# Fitting a minibinder to the helices of a YbaB/EbfC protein

An exposed helix poses an awkward chemical problem, because its nonpolar side chains lie among charged and polar ones. A binder has to cover the former while leaving the latter with water or a suitable partner. Here the site was a largely helical surface of a YbaB/EbfC DNA-binding family protein from Actinocatenispora, and the binder was an 89-residue miniprotein.

Target sequence: MEVAVTEEDPLSRIERTAKDTIARYQRFRAGTDGLTATATSPDNAVEVTVTPAGALRDLKLNPKAKQYPLDKLAATILAAAAAATTAASASYTDKAEEFLGPKLAGQVRQGLPTQLWKERP

Starting binder: SNGVSPKDAVALLKKRLKESSGEKRRIIKKMIKAAKSGDKKLINEAYNAVKAISSPKFAGALEPFQIMAKSPDYMPLAMVVLLIVLLSQ

In silico complex, binder last:
């Protein structure tokens, strides 16, 4: 019988559980701060770095990009950005599951923006 | 559940209500009503009340828990999280 002889009453245990949840969330936030992913076009002409939210952090055009028609260059940049966003979002989700567990991670993932493509002309 | 039942969340809220005064007491009363009913509108009102008196960093940290609170499985834990944040203000 493990009743009552604990030094922590049931309500204090619930408070500790909530504090632990907040702490795990804060560690998750710290562990994902600055998280990015980079995608490179197959021919290395374009490198795009984005956040999990799809915000552009860096764009590198290597010398081969000079050979692209402008419409192909634009399409290549958009494709690389999409691939990088998928990778960054996957990393973010993986860290959410690692720090928070699958149930809480599911709730955090629902808050990720997925509107990168809709925000661009 | 994740270790927190609706009944236990309400009990903790009532315990802290007895120890509170002023604006915090008014907010805890809102939280109790929300936790007892599970009403999404009341839950949002309780969350918004705490966010209004919280620093921007704490208010931002509450966003995912506010979403969680609308799920019956997570509502009790989310309301206890809200209480802990309120008491830290």

Every structure and binding effect described here was computed rather than measured. Each trial mutated the working design, meaning the best binder up to that point.

## Helix 1 and the nonpolar face

In trial 1, the L12H variant was predicted to perform worse than the starting design. In binder helix 1, L12 had rested against target L11 and E15. The variant could not be placed reliably on the target, so a poor fit of the rigid, polar ring was only an inference.

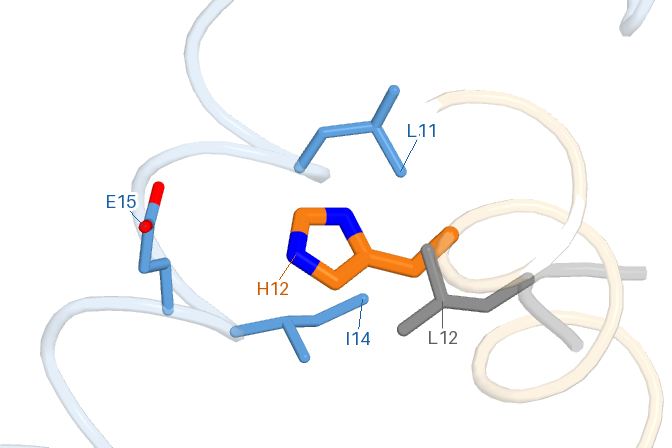
L12H near target L11, I14 and E15, with the old side chain gray, the new one orange and target residues blue. Here and below, any dashes link polar atoms that lie close in one sampled model; some don't hold up in repeat predictions, and the text doesn't count them.

In trial 2, L12D, F65S and V81F made for a far worse predicted binder. Besides replacing L12, they altered helix 4, where F65 had covered target T21 and Y25, and helix 5, where V81 had met target A18 and I22. No dependable pose emerged. Charge repulsion, lost nonpolar surface and crowding were all plausible but could not be separated.

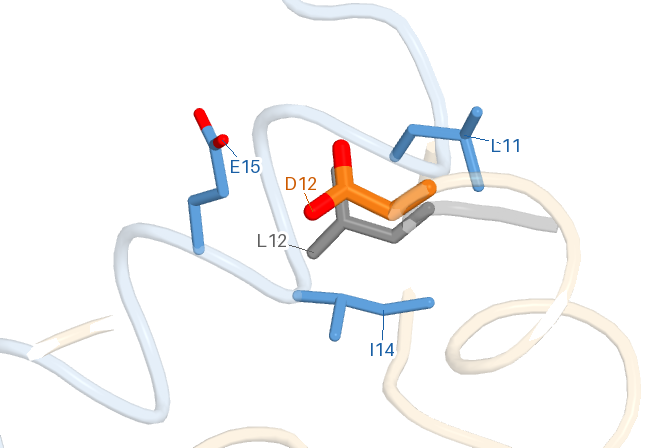
L12D near target L11, I14 and E15, with the variant laid onto the earlier pose.

## Helix 4 and the preceding loop

Once F58H was made in trial 3, the modelled interaction was greatly strengthened, and the mutation was kept. Neither side chain at this loop position touched the target steadily, so the effect was presumably indirect. The binder shifted, letting its E63 lie against target Y25, hydrogen-bond to it and form a salt bridge with target R29. Meanwhile binder F65, M68 and I84 lost contact with target T21, Q107 and E15, respectively.

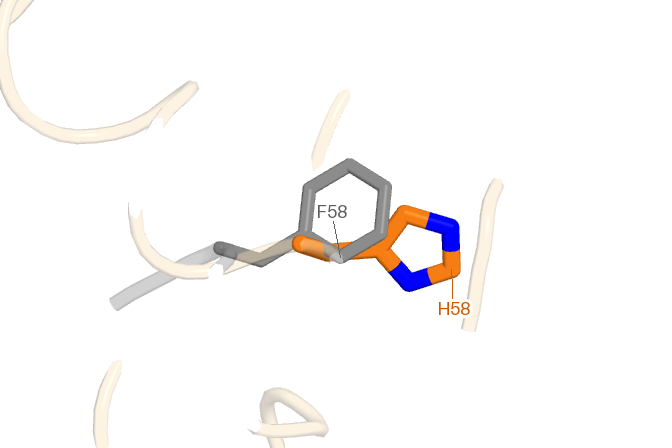
F58H, with the old binder laid onto the new pose and no target residue close enough to draw.

In trial 4, the I67F variant was predicted to perform on par with the working design and was set aside. Both side chains reached from helix 4 to target Y25, Q107 and V108, suggesting that isoleucine already covered this patch adequately.

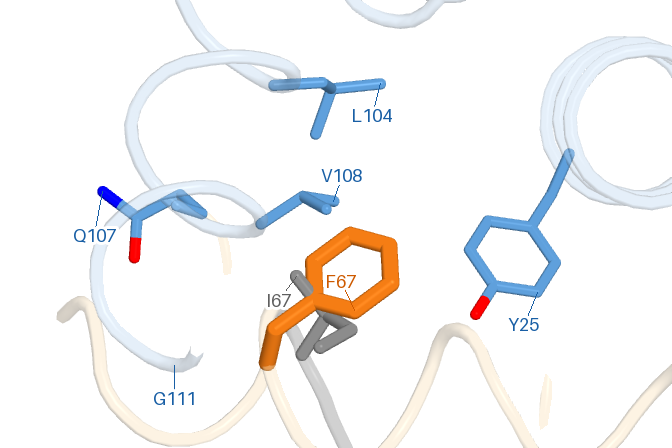
I67F among target Y25, L104, Q107 and V108.

## Along the target's first helix

In trial 5, L12K left predicted binding essentially unchanged, so leucine stayed. Lysine kept the contacts with target L11 and E15, probably through its hydrocarbon stem, and added a salt bridge to E15. The cost of drawing both charges out of water may have offset their attraction.

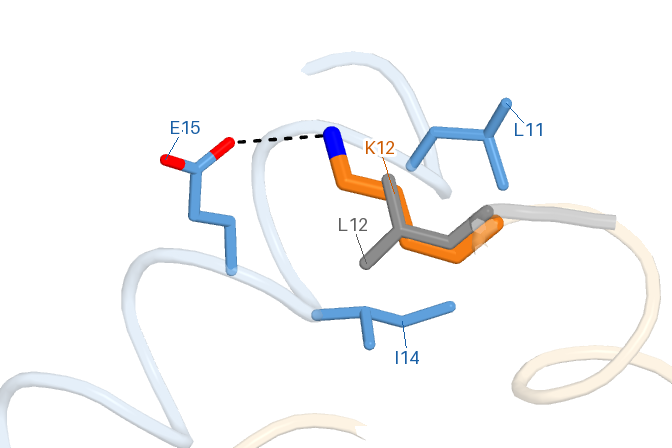
L12K beside target L11, I14 and E15.

With I84Q in trial 6, the modelled interaction was preserved. In helix 5, I84 had touched target A18, K19 and I22. Glutamine gave up A18 but met and hydrogen-bonded to target E15, an apparently even exchange that was not adopted.

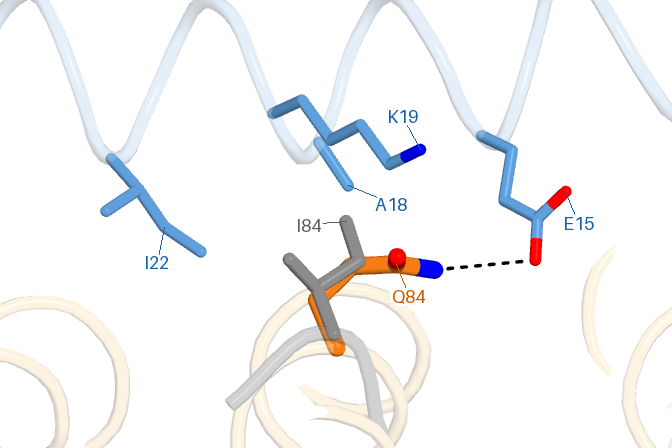
I84Q beside target E15, A18, K19 and I22.

In trial 7, the L77F variant roughly matched the working design in the predictions and was not kept. This helix 5 position retained target T17 and A18 and gained T21. Elsewhere, binder A11 replaced binder K15 against target L11, and binder I84 traded target A18 for E15, so the larger ring seemed mostly to redistribute the packing.

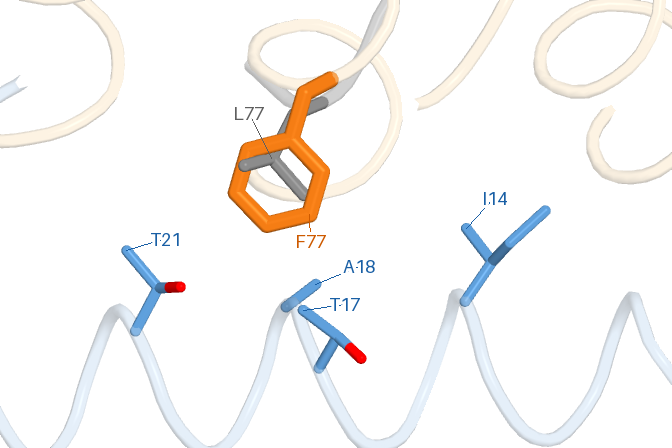
L77F near target I14, T17, A18 and T21.

In trial 8, R16H, P64E and L77H gave a far worse predicted binder. R16 in helix 1 had formed a salt bridge with target E15, P64 in helix 4 had touched target Y25, and L77 had covered target T17 and A18. The variant had no trustworthy pose. Losing a charge pair while making nonpolar contacts polar could explain this, but no single mutation could be blamed.

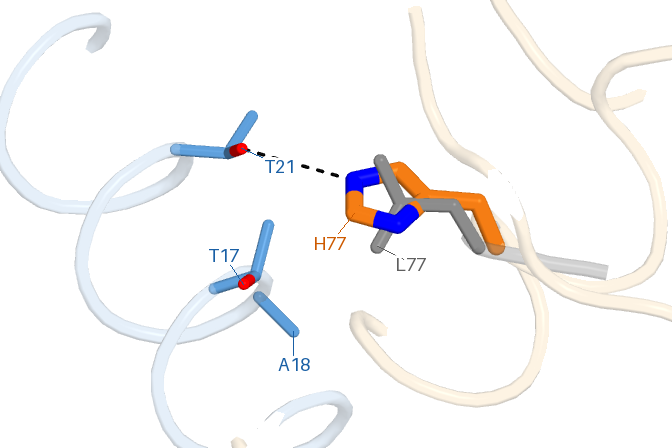
L77H near target T17, A18 and T21.

After E63Q in trial 9, the computed interaction held about steady, and glutamate was retained. Glutamine still lay against target Y25, though without the hydrogen bond, and replaced the salt bridge to target R29 with a hydrogen bond. A negative charge therefore appeared dispensable here.

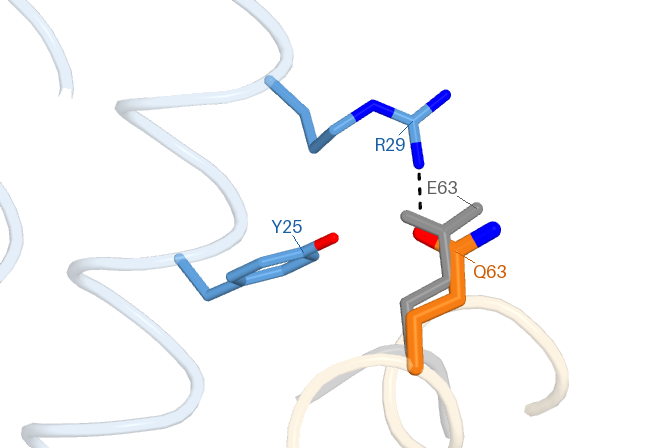
E63Q beside target Y25 and R29.

In trial 10, the I84M variant was predicted to do about as well as the working design, which stayed as it was. Methionine kept target K19 and reached E15 but left A18 and I22. Together with the glutamine result, this suggested a tolerant position.

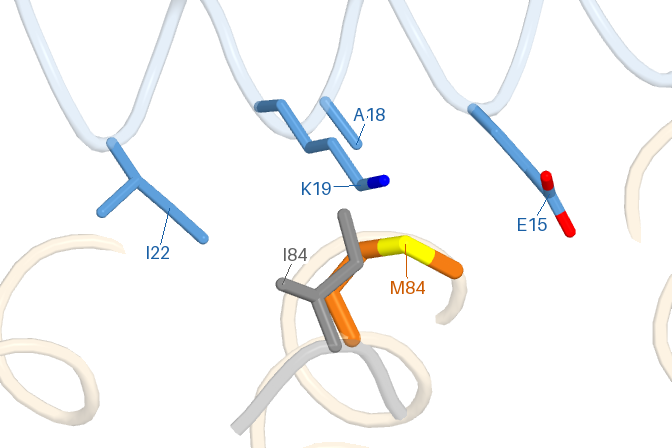
I84M near target E15, A18, K19 and I22.

## Helix 4 and the flanks of the interface

In trial 11, A11K, G60L and Y74F made for a better predicted binder, and all were carried forward. In helix 1, lysine settled against target L11, which alanine had only grazed. In helix 4, glycine had scarcely reached target Y25, whereas leucine lay along target R29. In helix 5, F74 kept tyrosine's contacts with target K103 and L104. Longer side chains and a less polar ring may have improved nonpolar burial, though their shares were not isolated.

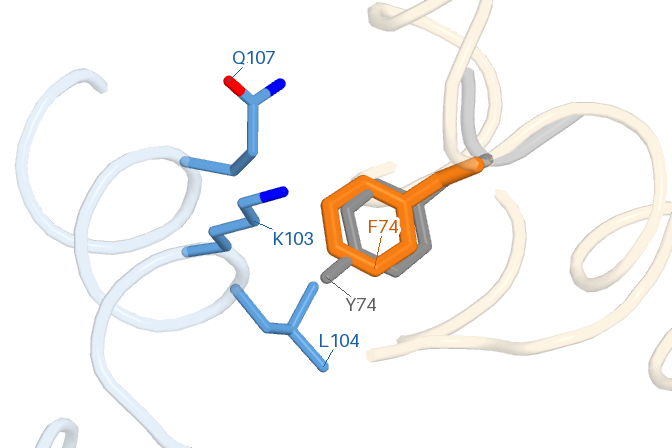
Y74F beside target K103, L104 and Q107.

Once L12I, K70R and L77F were made in trial 12, the predicted interaction was undermined. Binder I12 added target I14 and F77 added target T21, while R70 lost lysine's faint contact with target Q107. The pose shifted, bringing binder D8 onto target L11 and binder F65 onto target T21 and I22, but separating binder E63 from target Y25 and R29. That loss may have outweighed the added packing.

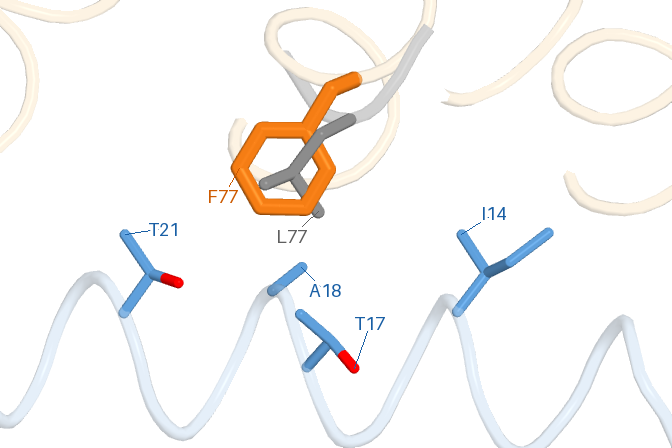
L77F with target I14, T17, A18 and T21.

In trial 13, the E63R variant was predicted to perform worse than the working design. Arginine lost glutamate's hold on target Y25 and R29. Binder I67 also left target Y25, Q107 and V108, although binder F65 gained target I22 and Y25. Since neutral glutamine had been tolerated, repulsion from target R29 or excess length seemed the likely cause.

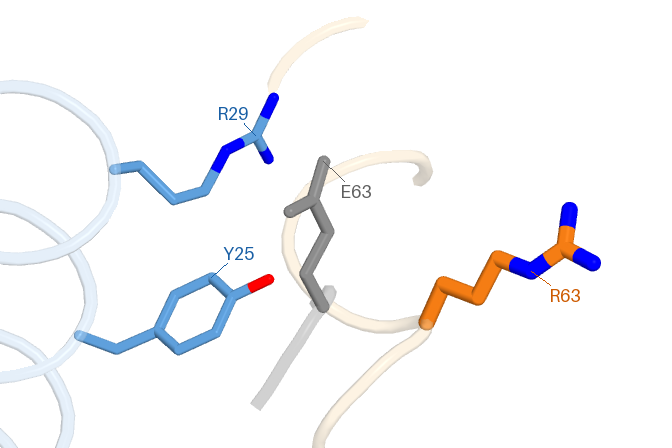
E63R near target Y25 and R29.

In trial 14, D8G, F74Y and L77F produced a worse predicted binder. In helix 1, D8 had leaned on target I14, while glycine only brushed target L11. Y74 merely skimmed target K103 and Q107, where F74 had sat against K103 and L104. F77 again reached target T21, but binder M68 lost that residue and binder V80 lost target A18. Looser packing across several sites was a plausible explanation.

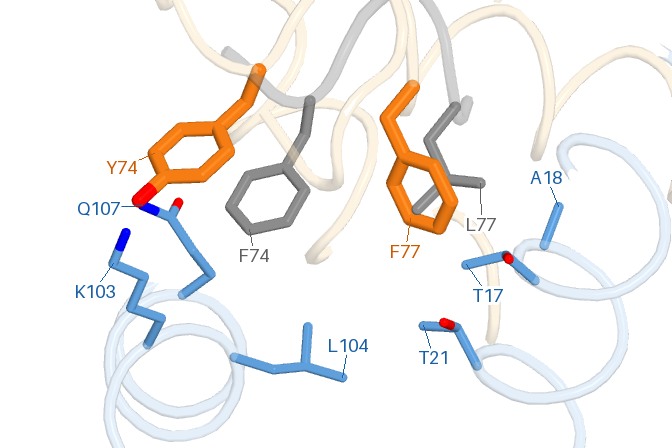
L77F and F74Y with target T17, A18, T21, K103, L104 and Q107.

With V4M, L60E and E63I in trial 15, the modelled interaction weakened. In the binder's opening loop, M4 kept target I14 and added T17. However, E60 hardly reached target R29, and I63 held neither Y25 nor R29. Binder I67 again lost its patch, while binder F65 gained target T21 and Y25 and binder L77 gained T21. The resemblance to trial 13 pointed toward position 63 without isolating it.

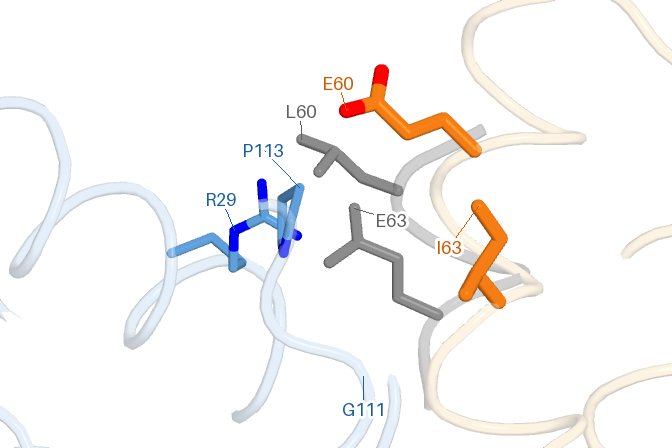
L60E and E63I with target R29, G111 and P113, the old binder laid onto the new pose.

In trial 16, the P64L variant was predicted to outperform the working design and was kept. Proline had touched only target Y25, whereas leucine also reached T21 and I22, although binder M68 lost target T21. Leucine probably filled this largely nonpolar space more fully, and it may also have suited helix 4 better.

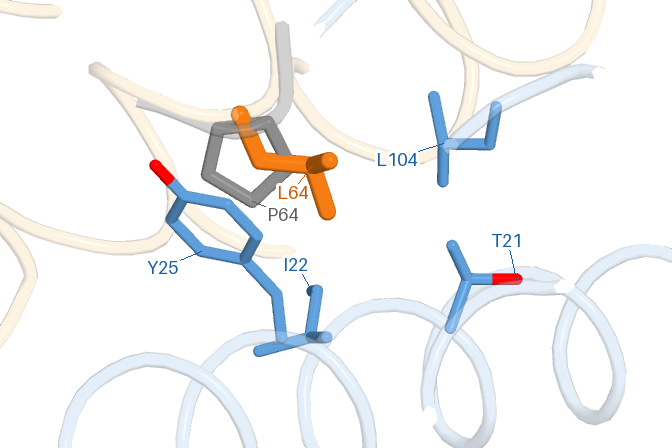
P64L among target T21, I22, Y25 and L104.

## The interface as a whole

The best design carried A11K, F58H, G60L, P64L and Y74F. It was predicted to bind far better than the start, with a confidently modelled interface.

Final binder: SNGVSPKDAVKLLKKRLKESSGEKRRIIKKMIKAAKSGDKKLINEAYNAVKAISSPKHALALELFQIMAKSPDFMPLAMVVLLIVLLSQ

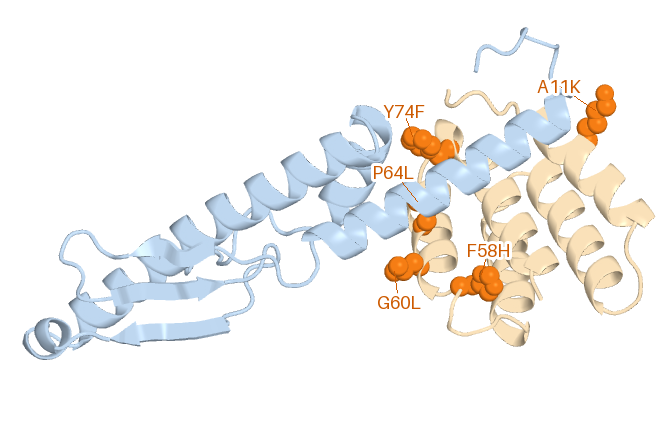
The final complex, with the target pale blue, the binder pale orange and side chains that differ from the start as orange spheres.

The predictions favored a nonpolar face along the target's first helix. Binder L77, V80, V81 and I84 covered the stretch from target I14 to I22, while leucines at 60 and 64 extended the cover to target Y25, Q26 and R29. Binder I67 and F74 supplied nonpolar contacts to the target's K103 to V108 stretch. Against target L11, binder positions 11 and 12 suited leucine or lysine side chains with their long hydrocarbon portions. Polar partners bordered this face, with binder R16 meeting target E15 and glutamate or glutamine at 63 meeting target Y25 and R29. Histidine was strongly favored over phenylalanine at 58, despite making no steady contact.

The predictions argued against histidine at 12, arginine at 63 and combinations that made several nonpolar contacts polar. They gave no reward for aromatic bulk at 67 or 77, and they disfavored every variant that pulled binder position 63 away from target Y25 and R29, even when packing was gained elsewhere.